# Designing a minibinder against a catfish galectin

The target is a galectin from catfish (Siluroidei), possibly a single domain of the protein.

Target sequence: MPLPHGVYDKMLITIQAEPRPSAQRFAINLCKNKDIAFHLNPRFEENGHTVIVRNTMLNNVWGAEERAASSFPFVRGKPFEVKILCTQNEFKVAVNKTHLLEYKHRVRELNQINHLTVIDDVKLISVNVETLN

Starting binder: GPLTLKEQMKKLNELIKEANKIAEEYEKKGYEPAQVALSIQRGGPPEEIEIPEGEGTKPIEQRIEPSGEDELSFVLILVLRKKKEQ

Here is the predicted structure of the unmutated complex.
């Protein structure tokens, strides 16, 4: 069976975690080597507000931020589930089984996005990767 | 033979649970979780994650090395910090 390299259509990443009681921010990154293809960055405190920043970093240079979201579903001290679905054209993100946002692919070499990181102010509970039918 | 993706995820999740148990023991000694870094990469050595050493910090590092090019590498680093006194 061919094993795809990187991310691919219908690839589903499920992360269960809990923001720390004093959490300021955390990030989930999908990376192509040192470049960050998809930076998903909930911030609990930015000038008195919560925000979910999404961006791409190429050659250590950040692109344009995307900040629009329908809600901020992350609560300090409460476990959450993030699902990231890779489609041909975008990543789709759901939190606690509710759709939250989409991020159109800026890095189009999906098979080269081969690295997942979870960083900063969360307690990591579980990570799973699967292919949807 | 090589592990399936599901078997590899099971090993990762066992590693995550073990790291959290170790962190709970340090919490009893006056530490609190400060930072997590997980790296999952296909093939080759995992990307190095730099952790600044500092007074009162305790890194917990767990690794799973692939047995072949089709297996994933995992690096989990959990950094704990001594709680400040009130």
């Amino acid at each position: 069976m061919p094993l795809p390299h990187g991310v691919y259509d219908k690839m589903l990443i499920t992360i269960q975690a809990e923001p720390r009681p004093s959490a300021q921010r955390f990030a989930i990154n999908l990376c192509k080597n040192k470049d960050i293809a998809f930076h998903l960055n909930p911030r609990f405190e930015e000038n008195g507000h919560t925000v979910i920043v999404r961006n791409t970093m190429l050659n250590n240079v950040w692109g344009a931020e995307e900040r629009a979201a329908s809600s901020f579903p992350f609560v300090r001290g409460k476990p959450f589930e993030v699902k990231i679905l890779c489609t041909q054209n975008e990543f789709k993100v759901a939190v606690n089984k509710t759709h939250l946002l989409e991020y159109k692919h800026r890095v189009r070499e999906l098979n080269q996005i081969n690295h997942l990181t979870v960083i900063d102010d969360v307690k990591l509970i579980s990570v799973n990767v699967e292919t949807l039918n | 033979g090589p592990l399936t993706l599901k078997e590899q995820m099971k090993k990762l999740n066992e590693l995550i649970k073990e790291a959290n148990k170790i962190a709970e023991e340090y919490e009893k000694k006056g530490y609190e979780p400060a930072q997590v870094a997980l790296s999952i990469q296909r093939g080759g050595p995992p990307e190095e994650i730099e952790i600044p050493e500092g007074e009162g910090t305790k890194p917990i590092e767990q690794r799973i090395e692939p047995s072949g090019e089709d297996e994933l590498s995992f690096v989990l680093i959990l950094v704990l910090r001594k709680k400040k006194e009130q």

Every structure and outcome here is a computed prediction, not a laboratory measurement.

## The binder's first strand and helix

Round 1 gives the binder valine in place of both Leu38 and Ile40, lysine in place of Arg42 and aspartate in place of Glu71. Leu38 and Ile40 pair backbones with target Val118 and Leu116, Arg42 grazes the target, and Glu71 is free. The design scores level with the template (the best design so far), which stays. The pose shifts: Val38 pairs with target Leu116 and Val40 meets target Pro4, suggesting that the strand can slip into another register.

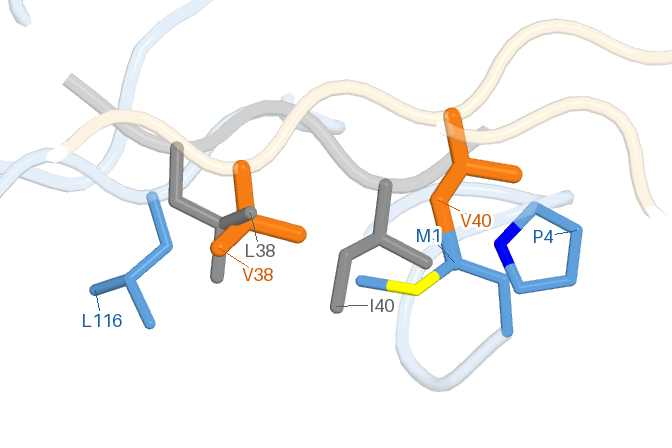
Valine in place of Leu38 and Ile40 near target Pro4 and Leu116, with the old binder overlaid on the new pose (old side chains gray, new orange, target blue). The close-ups each come from a single predicted structure, whose polar contacts are dashed; the description keeps to bonds found in a majority of the models.

Round 2 puts isoleucine in place of Leu5, glutamine in place of Asn13, aspartate in place of Asn20 and tyrosine in place of Leu38. The leucines touch target Val129 and Leu124, and both asparagines hydrogen-bond to target backbone. The set is expected to reduce affinity sharply. No reliable pose emerges, perhaps because helix and strand are disturbed together.

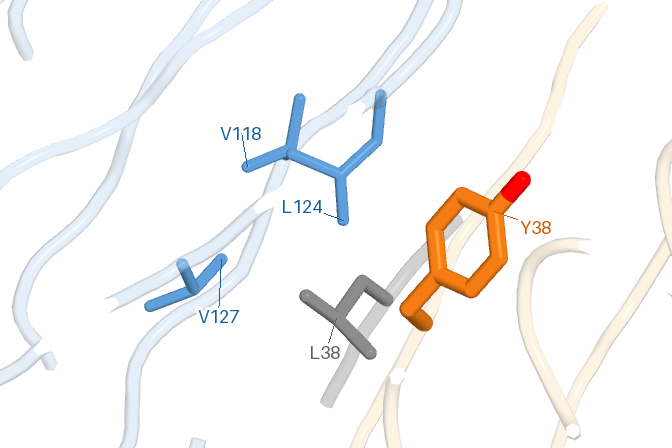
Tyrosine in place of Leu38, with target Val118, Leu124 and Val127.

Round 3 tries leucine in place of Met9, lysine in place of Ala34, asparagine in place of Val36 and alanine in place of Arg42. Met9 rests on target Asn128 and Val129, Ala34's backbone bonds to target Arg20, and Val36 covers target Ile119 and Val122. Predicted affinity is about unchanged. Leu9 keeps its partners, while Asn36 and Ala42 gain hydrogen bonds to the backbone of target Val118 and Asn114, possibly offsetting lost packing.

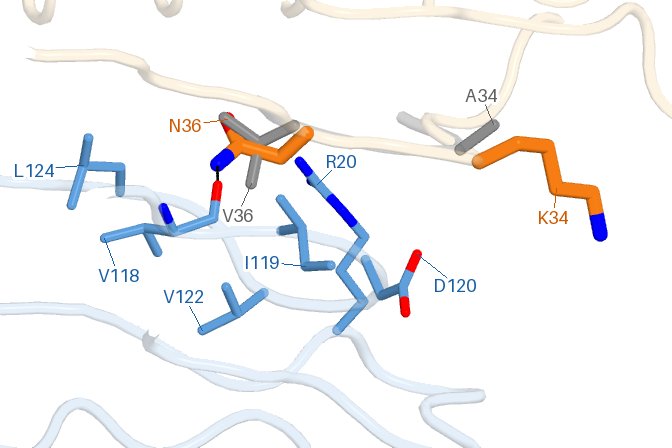
Asparagine in place of Val36 and lysine in place of Ala34, near target Arg20, Val118 and Asp120.

Round 4 brings arginine in place of Ile16, leucine in place of both Ala34 and Gln35, and tryptophan in place of Asp70. Ile16 lies across target Leu124, Ile125 and Ser126, Gln35 bonds to target Asp120, and Asp70 is free. This scores far below the template. The binder cannot be placed with confidence; burying a charge at position 16 is one plausible cause.

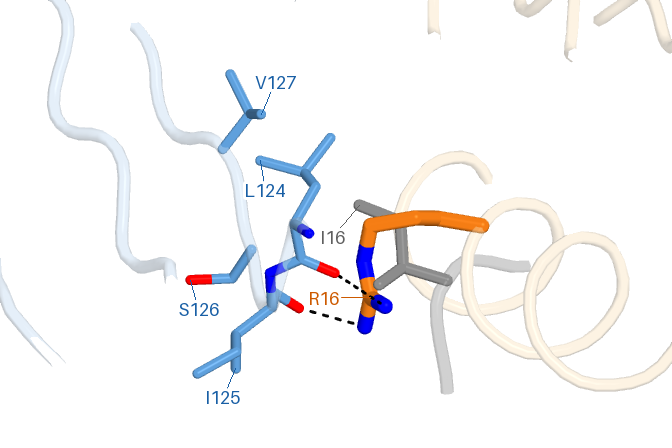
Arginine in place of Ile16, beside target Leu124 through Val127.

Round 5 has threonine in place of Ile16, isoleucine in place of Val36, glutamine in place of Ala37 and asparagine in place of Arg42. Val36 pairs backbones with target Asp120, while Ala37 only skims the target. The edits are expected to hurt. The strand slips, pairing Ile36 with target Val118, and Thr16 retains only target Leu124. Thinner helix packing may contribute.

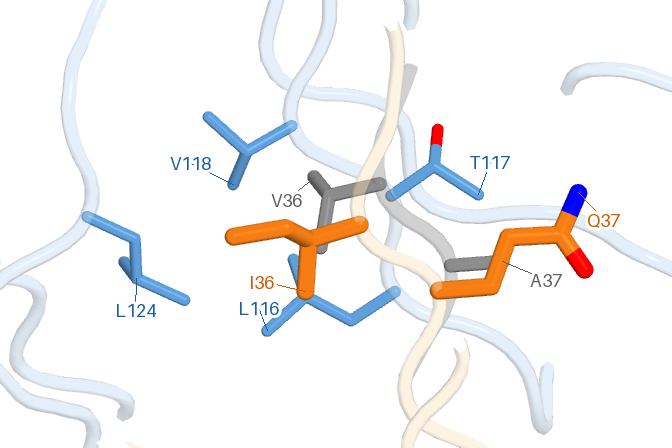
Isoleucine in place of Val36 and glutamine in place of Ala37, overlaid near target Thr117, Val118 and Leu124.

Round 6 puts lysine in place of Pro2, glutamate in place of Lys6, arginine in place of Gln8 and proline in place of Ala34. Only Ala34 has a steady partner, target Arg20. The result scores below the template. That hydrogen bond disappears and the register slips again, possibly because proline constrains the start of the strand.

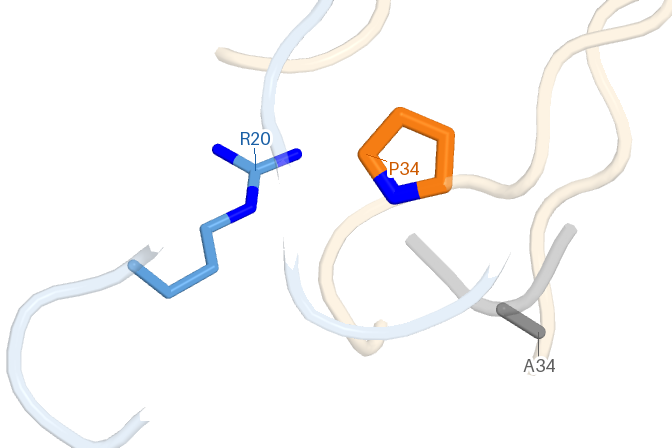
Proline in place of Ala34, overlaid near target Arg20.

## The strand's two ends and their neighbours

Round 7 introduces methionine in place of Leu15, valine in place of Ser39, arginine in place of Gln41 and phenylalanine in place of Arg42. Gln41 leans on target His115; the others make little or no contact. The design scores above the template and replaces it. Phe42 settles among target Gly6, Val7, Met11, Asn114, His115 and Leu116, and pairs backbones with that asparagine. Arg41 hydrogen-bonds to target His115, and Val39 meets target Thr117. Burying the aromatic ring probably helps, although no edit is isolated.

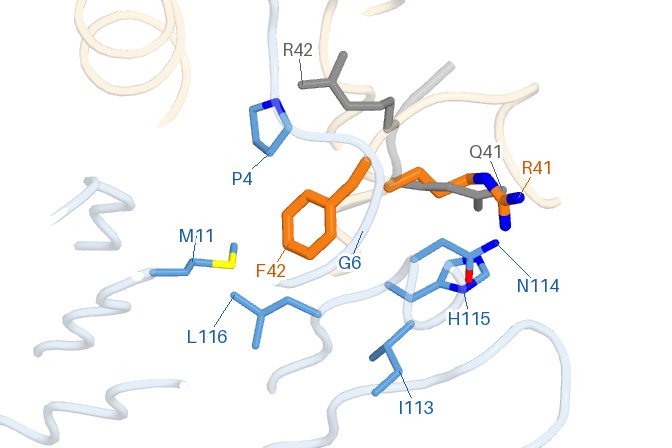
Phenylalanine in place of Arg42 and arginine in place of Gln41, with target Met11, Asn114 and His115.

Round 8 tries glutamate in place of Leu12, tryptophan in place of both Asn20 and Glu69, and leucine in place of Glu47. Leu12 touches target Val127, Asn20 and Glu47 bond to target Leu124 and His115, and Glu69 grazes target His5. A large reduction in affinity is expected. Trp20 keeps its hydrogen bond, but Leu47 cannot, Glu12 nearly leaves target Val127, and Val36 loses its packing. A carboxylate probably suits this nonpolar patch poorly.

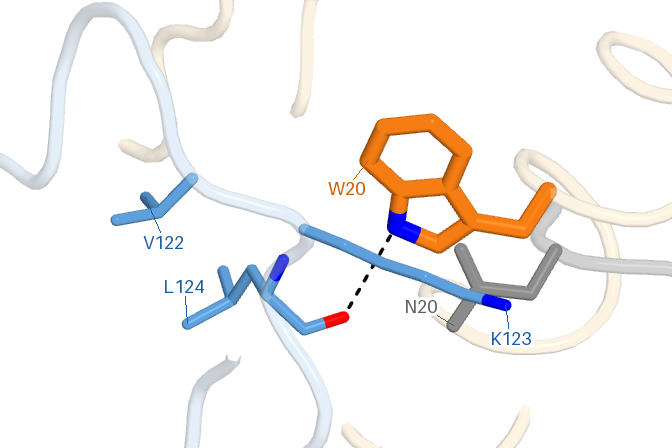
Tryptophan in place of Asn20, beside target Val122, Lys123 and Leu124.

Round 9 puts glutamine in place of Pro33, asparagine in place of Ala34, histidine in place of Gln35 and tyrosine in place of Val39. Pro33 and Val39 contact target Arg20 and Thr117; the other two now touch only lightly. The design scores about even with the template. Both contacts survive and Gln33 bonds to the backbone of target Val122, so these positions seem tolerant.

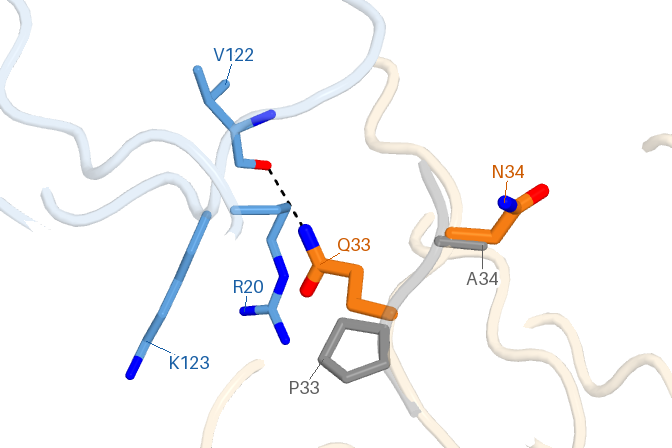
Glutamine in place of Pro33 and asparagine in place of Ala34, near target Arg20 and Val122.

Round 10 combines valine in place of Ile16 with tryptophan in place of Val36, changing residues that cover target Leu124 through Ser126 and target Ile119 and Val122. The pair is expected to reduce affinity. Val16 no longer reaches target Ser126, and Trp36 turns to target Leu124, giving up backbone pairing with target Asp120. One side chain may be too short and the other too bulky.

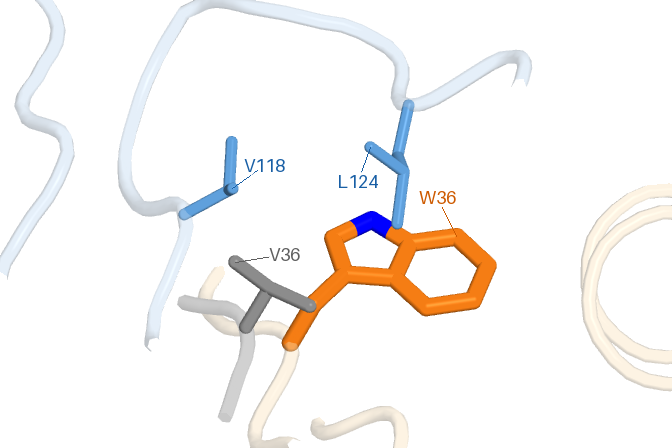
Tryptophan in place of Val36, overlaid near target Val118 and Leu124.

Round 11 has isoleucine in place of Ala34, which brushes the target, and proline in place of Glu47, which bonds to target His115. The edits are expected to help, and both enter the template. Ile34 remains peripheral, Pro47 has no steady partner here, and Gln35 now rests on target Asp120. These contacts do not readily explain the gain.

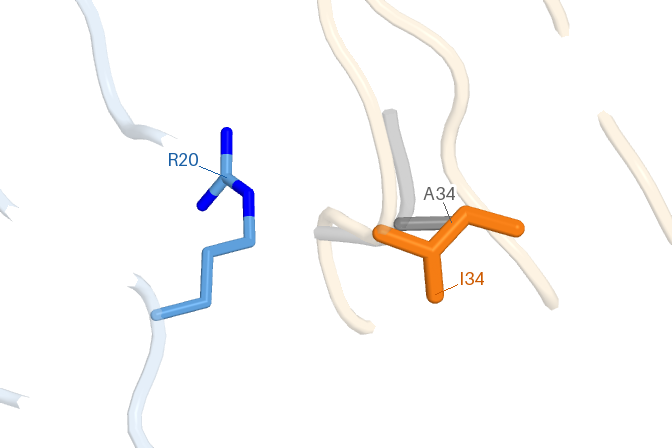
Isoleucine in place of Ala34, near target Arg20.

Round 12 brings glutamine in place of Asn20, isoleucine in place of Pro33, alanine in place of Leu38 and aspartate in place of Glu69. Leu38 sits against target Val118, Leu124 and Val127; Asn20 and Pro33 meet target Leu124 and Arg20, and Glu69 is marginal. This scores far below the template. Ala38 keeps its backbone pairing, but packing vanishes there and at Val36, suggesting a cavity in the nonpolar core.

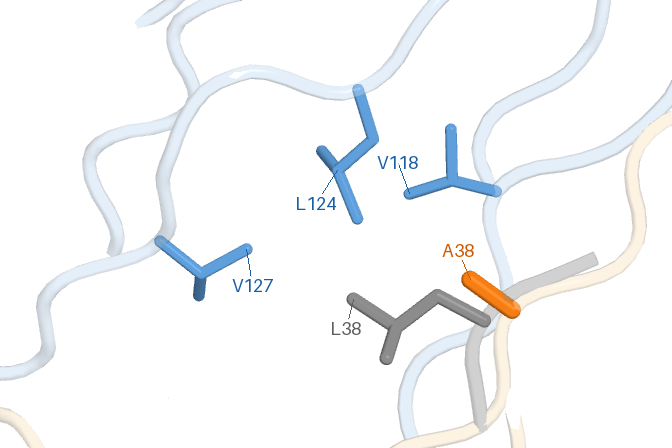
Alanine in place of Leu38, with target Val118, Leu124 and Val127.

Round 13 puts alanine in place of Leu12 and asparagine in place of Arg41, which touch target Val127 and His115 respectively. The pair is expected neither to help nor to hurt. Asn41 keeps its partner, and Ile40 reaches target Val127 as Ala12 recedes, perhaps compensating. Position 12 may tolerate shrinking better than charge.

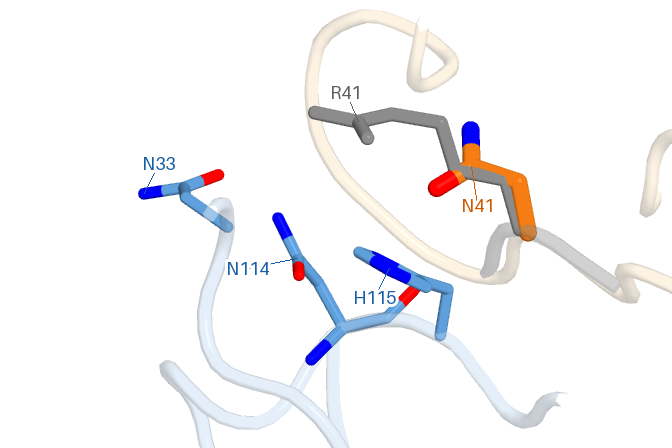
Asparagine in place of Arg41, near target Asn33, Asn114 and His115.

Round 14 tries asparagine in place of Gln8, serine in place of Gln35, valine in place of Pro59 and aspartate in place of Glu71. Gln35 contacts target Asp120, Gln8 and Glu71 graze target Leu3, and Pro59 is free. The set is expected to enhance affinity and becomes the template. Ser35 keeps its partner, Leu5 and Phe42 gain target Pro4, and Ile40 gains target Val127, while Leu38 and Phe42 shed some contacts. Subtle reseating may be responsible, but no single cause stands out.

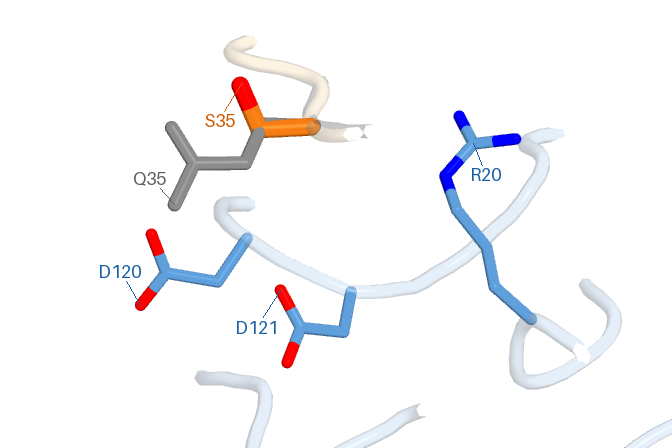
Serine in place of Gln35, with target Arg20, Asp120 and Asp121.

## The patch around target Leu124 and Val127

Round 15 introduces tyrosine in place of binder Leu3, proline in place of Ile16, tryptophan in place of Leu38 and phenylalanine in place of Leu78. Ile16 and Leu38 share target Leu124; the other two are peripheral. The design scores far below the template. Pro16 loses target Ser126, and Trp38 trades target Val127 for target Val118 and Lys123. Proline likely strains the helix, and tryptophan may crowd the patch.

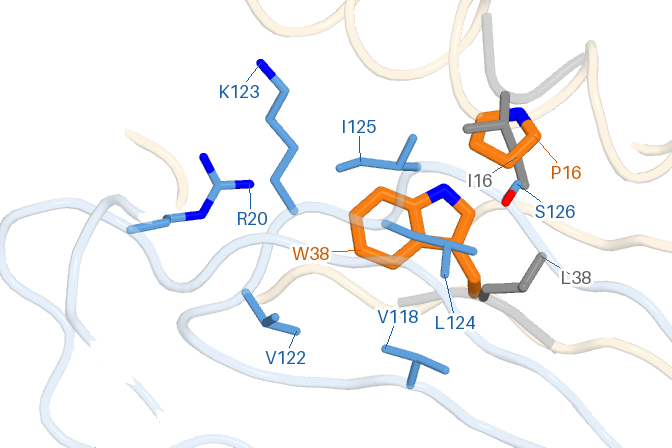
Tryptophan in place of Leu38 and proline in place of Ile16, with target Val118, Lys123 and Leu124.

Round 16 puts phenylalanine in place of Ile16, which spans target Leu124 through Ser126, and glutamate in place of Asp70, which now touches target Leu3. The pair is expected to hurt badly. Phe16 adds target Val127, but Leu38 and Ile40 lose it, Gly43 loses its backbone bond to target Asn114, and Glu70 makes only faint contact. The ring may win its contact by displacing the strand's side chains.

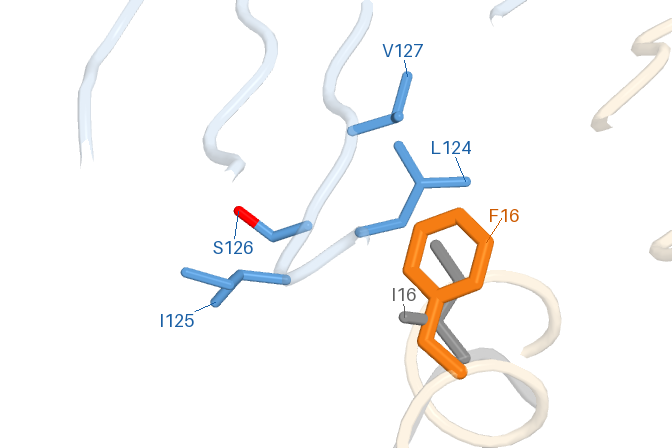
Phenylalanine in place of Ile16, beside target Leu124 through Val127.

Round 17 has proline in place of Leu38, valine in place of Ile40, tyrosine in place of Arg41 and phenylalanine in place of Leu72. The first two pair with target Val118 and Leu116; the others touch target His115 and Leu3. Predicted affinity falls steeply. Both backbone pairings disappear, and Val40, Tyr41 and Phe72 merely skim the target. Proline lacks an amide hydrogen, so it plausibly breaks the shared sheet.

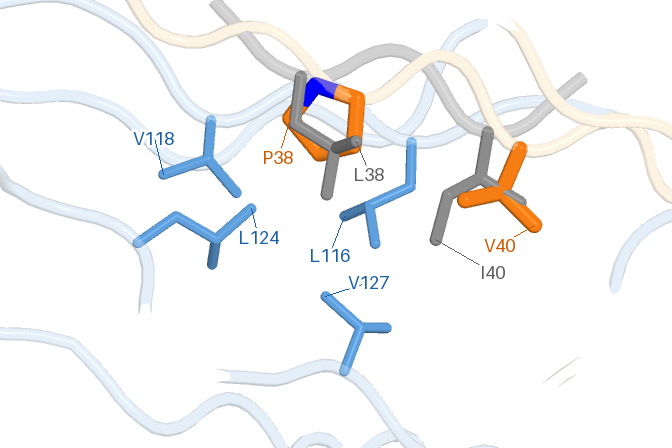
Proline in place of Leu38 and valine in place of Ile40, with target Leu116, Val118 and Leu124.

## The loop beside target Asn114

Round 18 brings arginine in place of binder Lys11, serine in place of Ala37, glutamine in place of Arg41 and valine in place of Phe42. Phe42 nestles among target Pro4, His5, Met11 and Asn114, Arg41 meets target His115, and the others make little or no contact. This scores far below the template. Gln41 keeps its partner, but Val42 retains only target Pro4 and loses its backbone bond. Valine is probably too small to replace the ring.

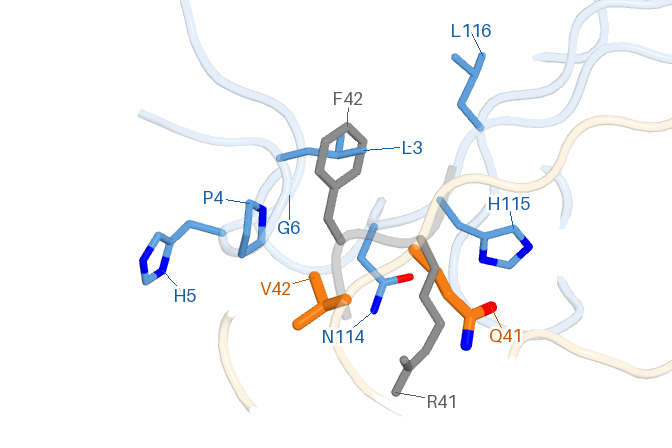
Valine in place of Phe42 and glutamine in place of Arg41, near target Pro4, Asn114 and His115.

Round 19 puts proline in place of Arg41, which rests on target His115, and alanine in place of Gly44, which brushes target Asn33 and Asn114. The edits are expected to reduce affinity greatly. Pro41 hardly reaches the target, Ala44 presses on target Asn114, and Phe42's contacts rearrange. Both edits restrict the backbone, which may distort the passage from strand to loop.

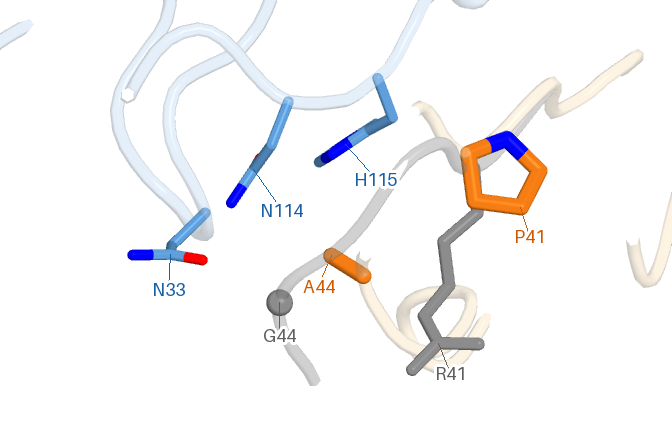
Proline in place of Arg41 and alanine in place of Gly44, with target Asn33, Asn114 and His115.

## The whole interface

The best design is the template from round 14, carrying the edits of rounds 7, 11 and 14. It scores far above the start, and its interface is predicted with confidence.

Final binder: GPLTLKENMKKLNEMIKEANKIAEEYEKKGYEPISVALVIRFGGPPPEIEIPEGEGTKVIEQRIEPSGEDDLSFVLILVLRKKKEQ

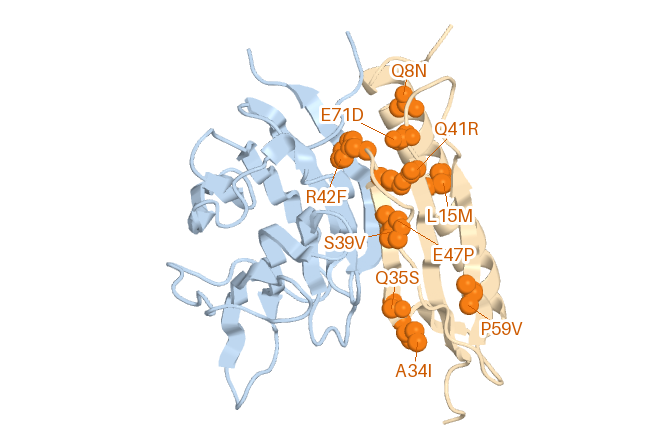
The final complex, with the target pale blue, the binder pale orange and side chains that differ from the start as orange spheres.

The predictions favor a binder that extends the target's sheet and lays a helix alongside it. Binder Val36, Leu38, Ile40 and Phe42 pair backbones with target Asp120, Val118, Leu116 and Asn114. From the helix, Asn13 and Asn20 hydrogen-bond to the backbone of target Val127 and Leu124.

Between strand and helix, medium-sized aliphatic side chains are preferred: isoleucine at 16 and 40, leucine at 38 and valine at 36, where asparagine also appears tolerable. Every design replacing Ile16 scores lower, and only the design with valine holds level when Leu38 is replaced. Position 42 appears to want an aromatic ring facing target Pro4 and Met11, while positions 33 to 35 and 39 allow more variety.

Because edits always come in groups, these preferences are inferences. With that caution, the predictions favor avoiding charge at 12 and 16, aromatic bulk at 16, 36 and 38, alanine at 38, valine at 42, and proline at 16, 34, 38 and 41.